Q: Which surface does this binder cover? The target is a DUF5062 domain-containing protein from Pseudomonadota: MSKLPNEAELFKKALQVGAVYAKKRAYGEIEETDSVKLKVEFIYKVLVEDKLIQPLAKENISDPNMRHKLALWLSRQLPEGHALLKE

The starting design is a 91-residue minibinder: GARELARAVLAKIREGEAVLAATEAISNSPTVRELRDQFRRTAKEARSLLKNGAPMKKIRRVLVFLRGDVKDMQNLLVELRAMVAADEDPN

Folding the sequences together gives this model.
């Protein structure tokens, strides 16, 4: 999969925004002590459940691919010209 | 409430057990075993959370993982049934 500009920062923000979303929608909460892998999987599943992202094909499900989908999801919410959308 | 959430968790576990049984009736591939083990780990955690009176937010979270595990097994079951049907009627 192709990398996005500022993908690591987009991903970190996606976890933050996703955690707020999941709590608001009563899916549960992320704890600071949760592993990054668990946080990624939880947020990914929440977004798939609410049809905010299209799920990865089964053969493509992996931690790196889920992180990329989260970063993509966050990037689509940013206004045009946002610094994180630029190289 | 708490009773409705507990019922939802237990119902999803029962659904997963049924899907797993149907899947294992067709195949015991490494993929089937991996999904079984993942589902069983999640179901065990879910039962433990219910037994220990865990906060509803933790029970809601494990339900998200349970639904994901069951969906993964169901998708595999659909694929396995399609392959069996194709082998039985090549025409």
């Amino acid at each position: 999969m192709s990398k996005l500009p500022n993908e690591a920062e987009l991903f970190k923000k996606a976890l933050q925004v996703g955690a707020v979303y999941a709590k608001k929608r009563a899916y549960g909460e992320i704890e600071e002590t949760d592993s990054v892998k668990l946080k990624v999987e939880f947020i990914y599943k929440v977004l798939v459940e609410d049809k905010l992202i299209q799920p990865l094909a089964k053969e493509n499900i992996s931690d790196p691919n889920m992180r990329h989908k989260l970063a993509l999801w966050l990037s689509r919410q940013l206004p045009e010209g946002h610094a994180l959308l630029k190289e | 409430g708490a009773r409705e959430l507990a019922r939802a968790v237990l119902a999803k576990i029962r659904e997963g057990e049924a899907v797993l049984a149907a899947t294992e009736a067709i195949s015991n591939s490494p993929t089937v075993r991996e999904l079984r083990d993942q589902f069983r780990r999640t179901a065990k955690e879910a039962r433990s959370l219910l037994k220990n009176g865990a906060p509803m937010k933790k029970i809601r979270r494990v339900l998200v993982f349970l639904r994901g595990d069951v969906k993964d097994m169901q998708n595999l079951l659909v694929e396995l049934r399609a392959m069996v049907a194709a082998d039985e009627d090549p025409n």

A: It covers an acidic loop and the neighbouring helical surface, using its third helix. Binder K57, R60 and R61 meet the loop, V64 and F65 lie against target F42 and K45, and R67 pairs with target E49. All structures and binding effects here are computational estimates that experiments would have to confirm.

Q: With the starting design as parent, what does R61N+V64L do?

A: Computed binding goes down sharply. In the parent, R61 makes a backbone-to-backbone hydrogen bond with target Y27, hydrogen-bonds to the E29 backbone, forms a salt bridge with D34 and rests on F42. Binder V64 sits against target Y27, F42 and K45. The variant has no reliable pose, and the substitutions' effects cannot be separated.

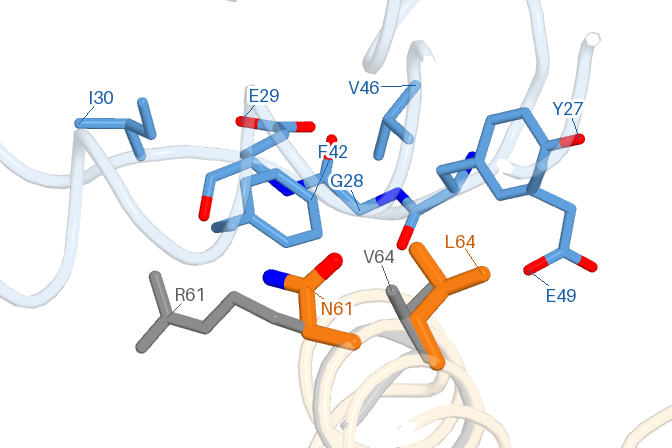
R61N+V64L is overlaid on the parent's pose near target Y27, E29 and F42, with old side chains gray, new ones orange and target residues blue. These views use one predicted model apiece and draw its polar contacts as dashes; only those that persist from model to model count as bonds in the text.

Q: And R61K?

A: It is a far poorer predicted binder, with no dependable placement. Lysine keeps the positive charge, which suggests that the contacts with target E29 and D34 also need arginine's reach and its flat, hydrogen-bonding guanidinium group.

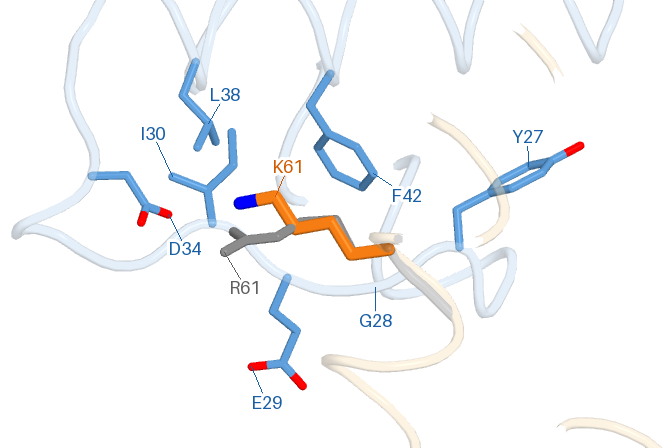
R61K is overlaid on the parent's pose near target E29, D34 and F42.

Q: What about R60E+K71L?

A: The modelled interaction gets much weaker. Originally, R60 leans on target A26 and K71 grazes target V48; the new contacts are uncertain. Glutamate may be repelled by the acidic loop, though K71L could also contribute.

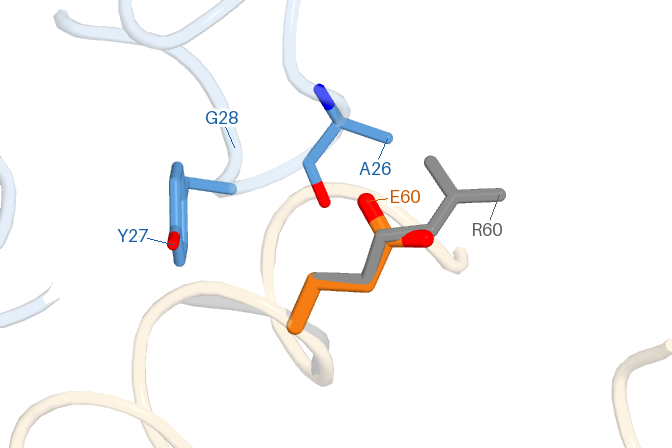
R60E is overlaid on the parent's pose beside target A26, Y27 and G28.

Q: How does R67N fare?

A: Computed binding goes down. R67 lies against target E49 and forms a salt bridge with it. The variant cannot be placed reliably, but short, neutral asparagine would give up that charge pairing.

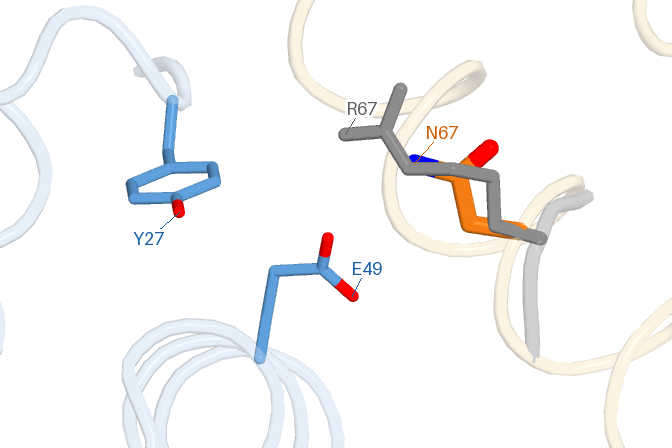
R67N is shown with target Y27 and E49.

Q: What happens with R61T?

A: The modelled interaction becomes far weaker, and no clear pose emerges. Threonine is uncharged and probably too short to link target E29, D34 and F42 as arginine does.

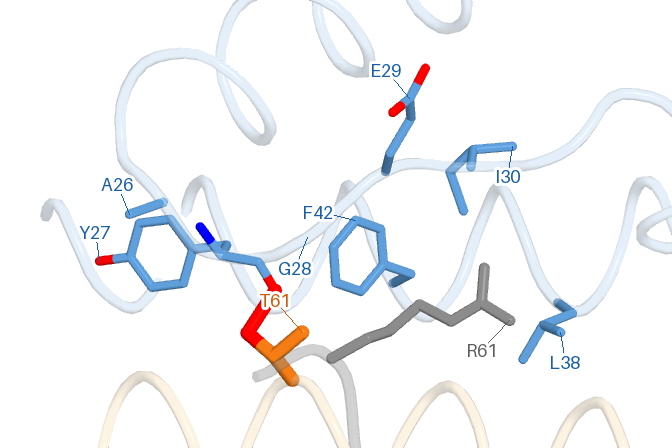
R61T is shown near target Y27, E29 and F42.

Q: And R61Y?

A: This gives a much poorer predicted binder whose position is unresolved. A ring could in principle replace arginine's packing against target F42, but not its salt bridge to D34.

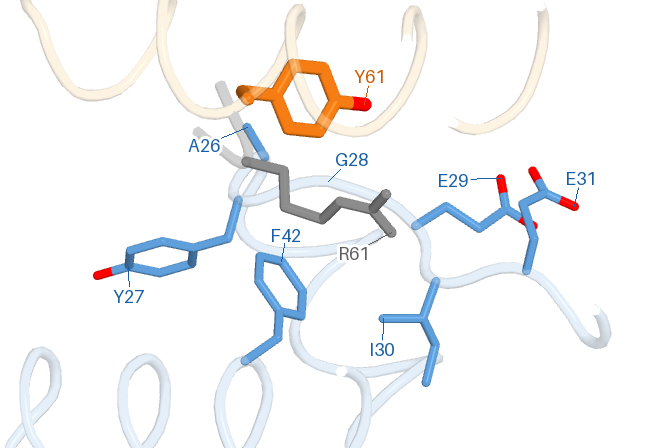
R61Y appears with target Y27, E29, E31 and F42.

Q: What does F65P do?

A: Computed binding drops steeply. F65 nestles against target E41, F42 and K45, while the variant has no trustworthy pose. Proline removes the aromatic surface and, lacking a backbone amide hydrogen, may also distort the binding helix.

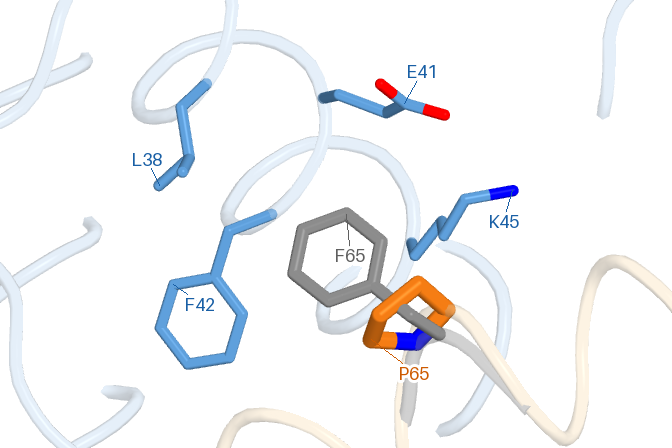
F65P is overlaid on the parent's pose near target L38, E41, F42 and K45.

Q: How about G68S?

A: The modelled interaction gets much stronger, and this variant becomes the parent. Glycine, in the third helix, only brushes target K45, whereas serine rests against it and hydrogen-bonds to it. Binder F65 also gains contact with target L38. The small hydroxyl side chain seems to fill a gap while offering lysine a polar partner.

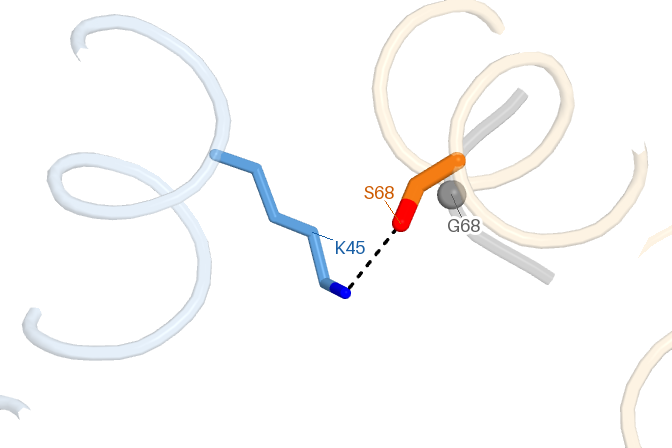
G68S is shown beside target K45.

Q: On that parent, what does R61L do?

A: Computed binding goes far down, leaving the pose uncertain. Leucine offers nonpolar surface for target F42, but its side chain cannot reproduce arginine's bonds to the E29 backbone and D34, which likely explains the loss.

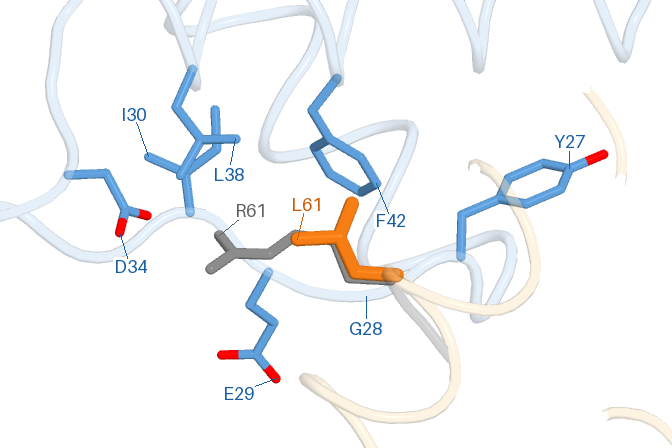
R61L is overlaid on the parent's pose near target E29, D34 and F42.

Q: And K57R?

A: Predicted binding is essentially unchanged, so the parent keeps K57. In this background, either residue lies against target E29 and forms a salt bridge with target E31. The two positive side chains appear interchangeable here.

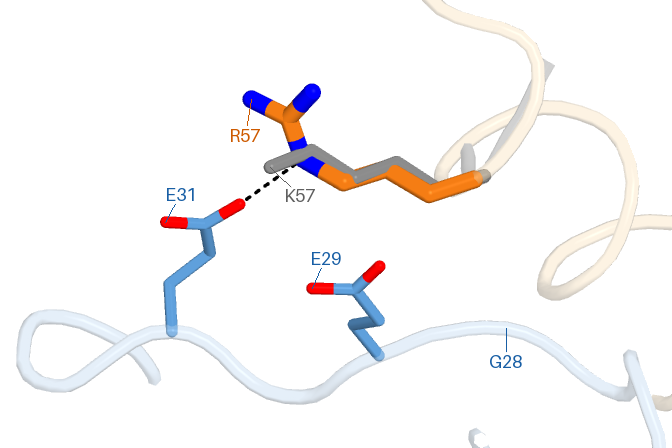
K57R is shown with target G28, E29 and E31.

Q: What comes of R61Y+V64I?

A: It is a far poorer predicted binder. In the parent, R61 holds the target loop and V64 contacts target Y27, F42, K45 and V46; the variant's contacts cannot be assigned. R61Y already does badly alone, so this says little about isoleucine.

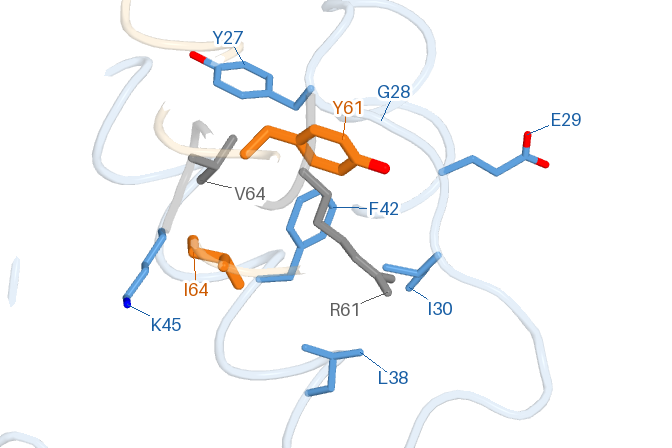
R61Y+V64I appears near target Y27, E29, F42 and K45.

Q: What about T31E, in the binder's second helix?

A: Computed binding goes up, and the substitution joins G68S in the parent. Threonine hardly reaches target K58, but the longer, negative glutamate forms a salt bridge with it. Binder E79, in the third helix, gains a bridge to the same lysine, plausibly securing an additional patch.

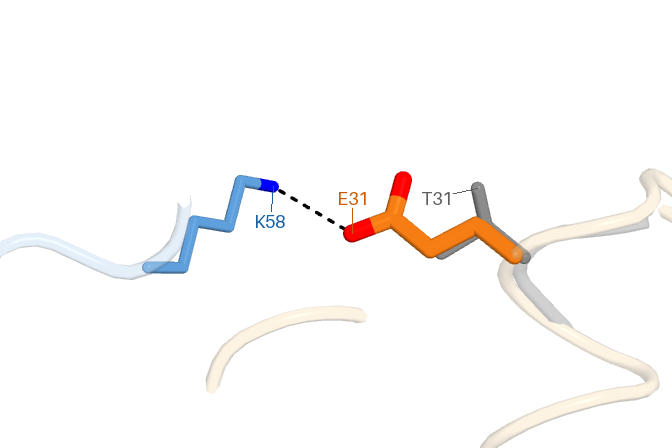
Binder T31E is shown with target K58.

Q: How does R60K+R61M fare?

A: The modelled interaction weakens greatly. Methionine lies against target Y27, G28 and F42 but lacks arginine's hydrogen bonds and its bridge to D34. Binder position 60 leaves target A26 and just skims E49, while binder R67 loses its packing against that glutamate. Nonpolar contact seems a poor replacement for the polar network, though either substitution may contribute.

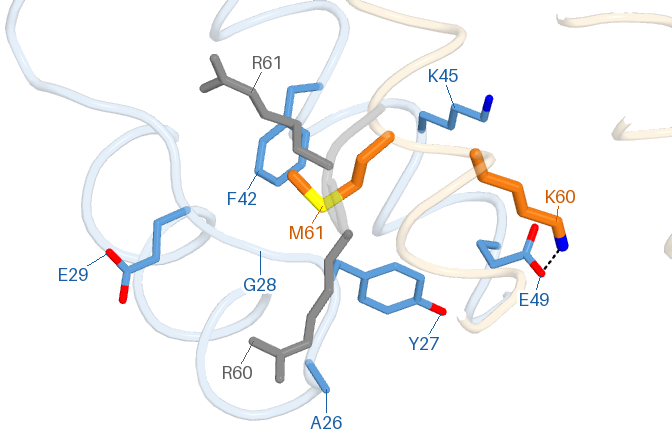
R60K+R61M is shown near target A26, Y27, G28, F42 and E49.

Q: And K58R+D87G on the binder?

A: This is a better predicted binder, and both substitutions pass into the parent. Binder K58, in the third helix, has no lasting target contact, and arginine only grazes target E31. Position 87, in a binder loop, makes no steady contact before or after. A more positive binder might suit the acidic surface, but the contacts do not explain the gain or single out either substitution.

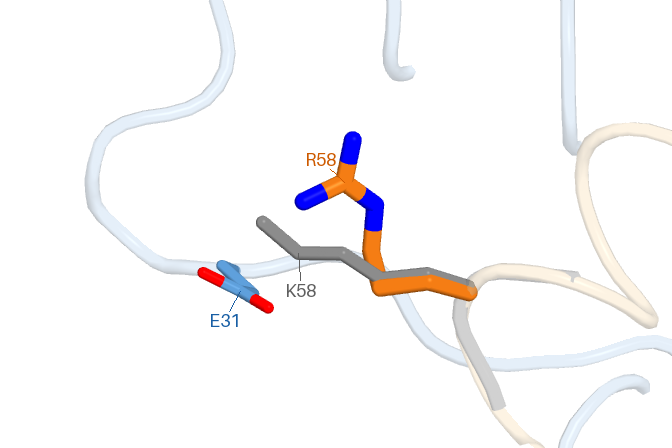
Binder K58R is shown with target E31.

Q: What does V64W do?

A: Computed binding falls a long way. Valine fits among target Y27, F42 and K45, and tryptophan is probably too bulky for that space, although there is no reliable pose to confirm a clash.

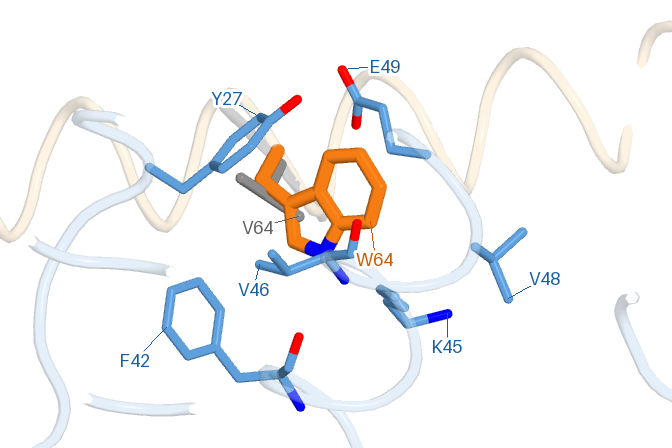
V64W is overlaid on the parent's pose near target Y27, F42 and K45.

Q: And R60V?

A: The modelled interaction gets far weaker. Valine contacts target Y27 where arginine contacts A26, and binder R61 loses its backbone hydrogen bond to Y27. Position 60 may therefore help align its neighbour with the loop.

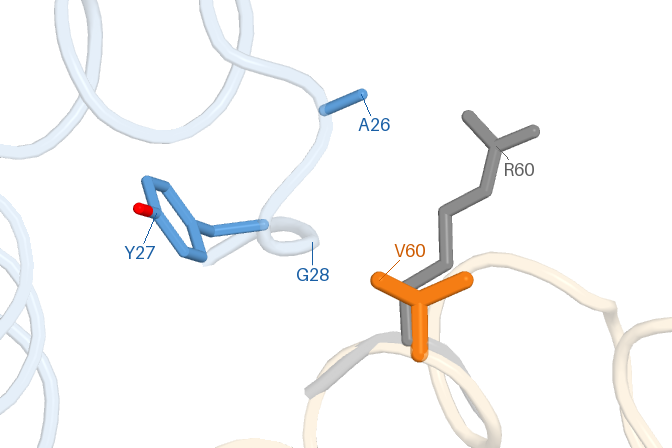
R60V appears beside target A26, Y27 and G28.

Q: Which design is best overall?

A: The one carrying T31E+K58R+G68S+D87G is a far better predicted binder than the start, with a confidently modelled interface. Its sequence is: GARELARAVLAKIREGEAVLAATEAISNSPEVRELRDQFRRTAKEARSLLKNGAPMKRIRRVLVFLRSDVKDMQNLLVELRAMVAAGEDPN

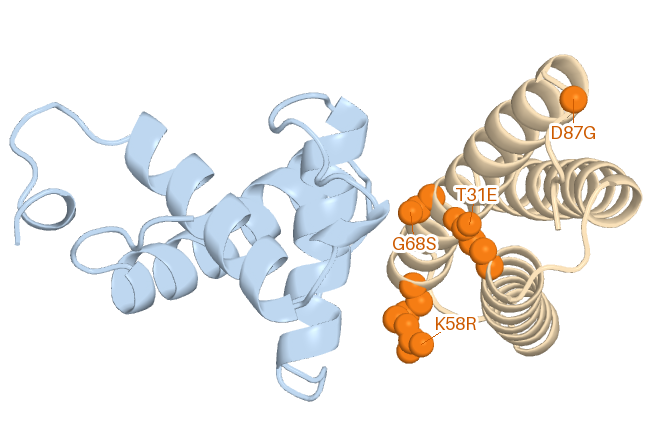
The final complex shows the target in pale blue and the binder in pale orange, with side chains that differ from the start as orange spheres.

Q: What does this target want from a binder?

A: The predictions favor arginine at binder position 61, linking the target's loop backbone, D34 and F42, with another arginine at 60 against target A26. They favor compact valine at 64 and aromatic phenylalanine at 65 around target F42 and K45, and a small hydrogen-bonding serine at 68 beside that lysine.

Around this core, they favor complementary charges: lysine or arginine at 57 by the acidic loop, arginine at 67 for target E49, and glutamates at 31 and 79 for target K58. Binder R58 and G87 are supported only as a pair. The changes to avoid are replacing R61, even with lysine, and putting valine at 60, tryptophan at 64, proline at 65 or asparagine at 67.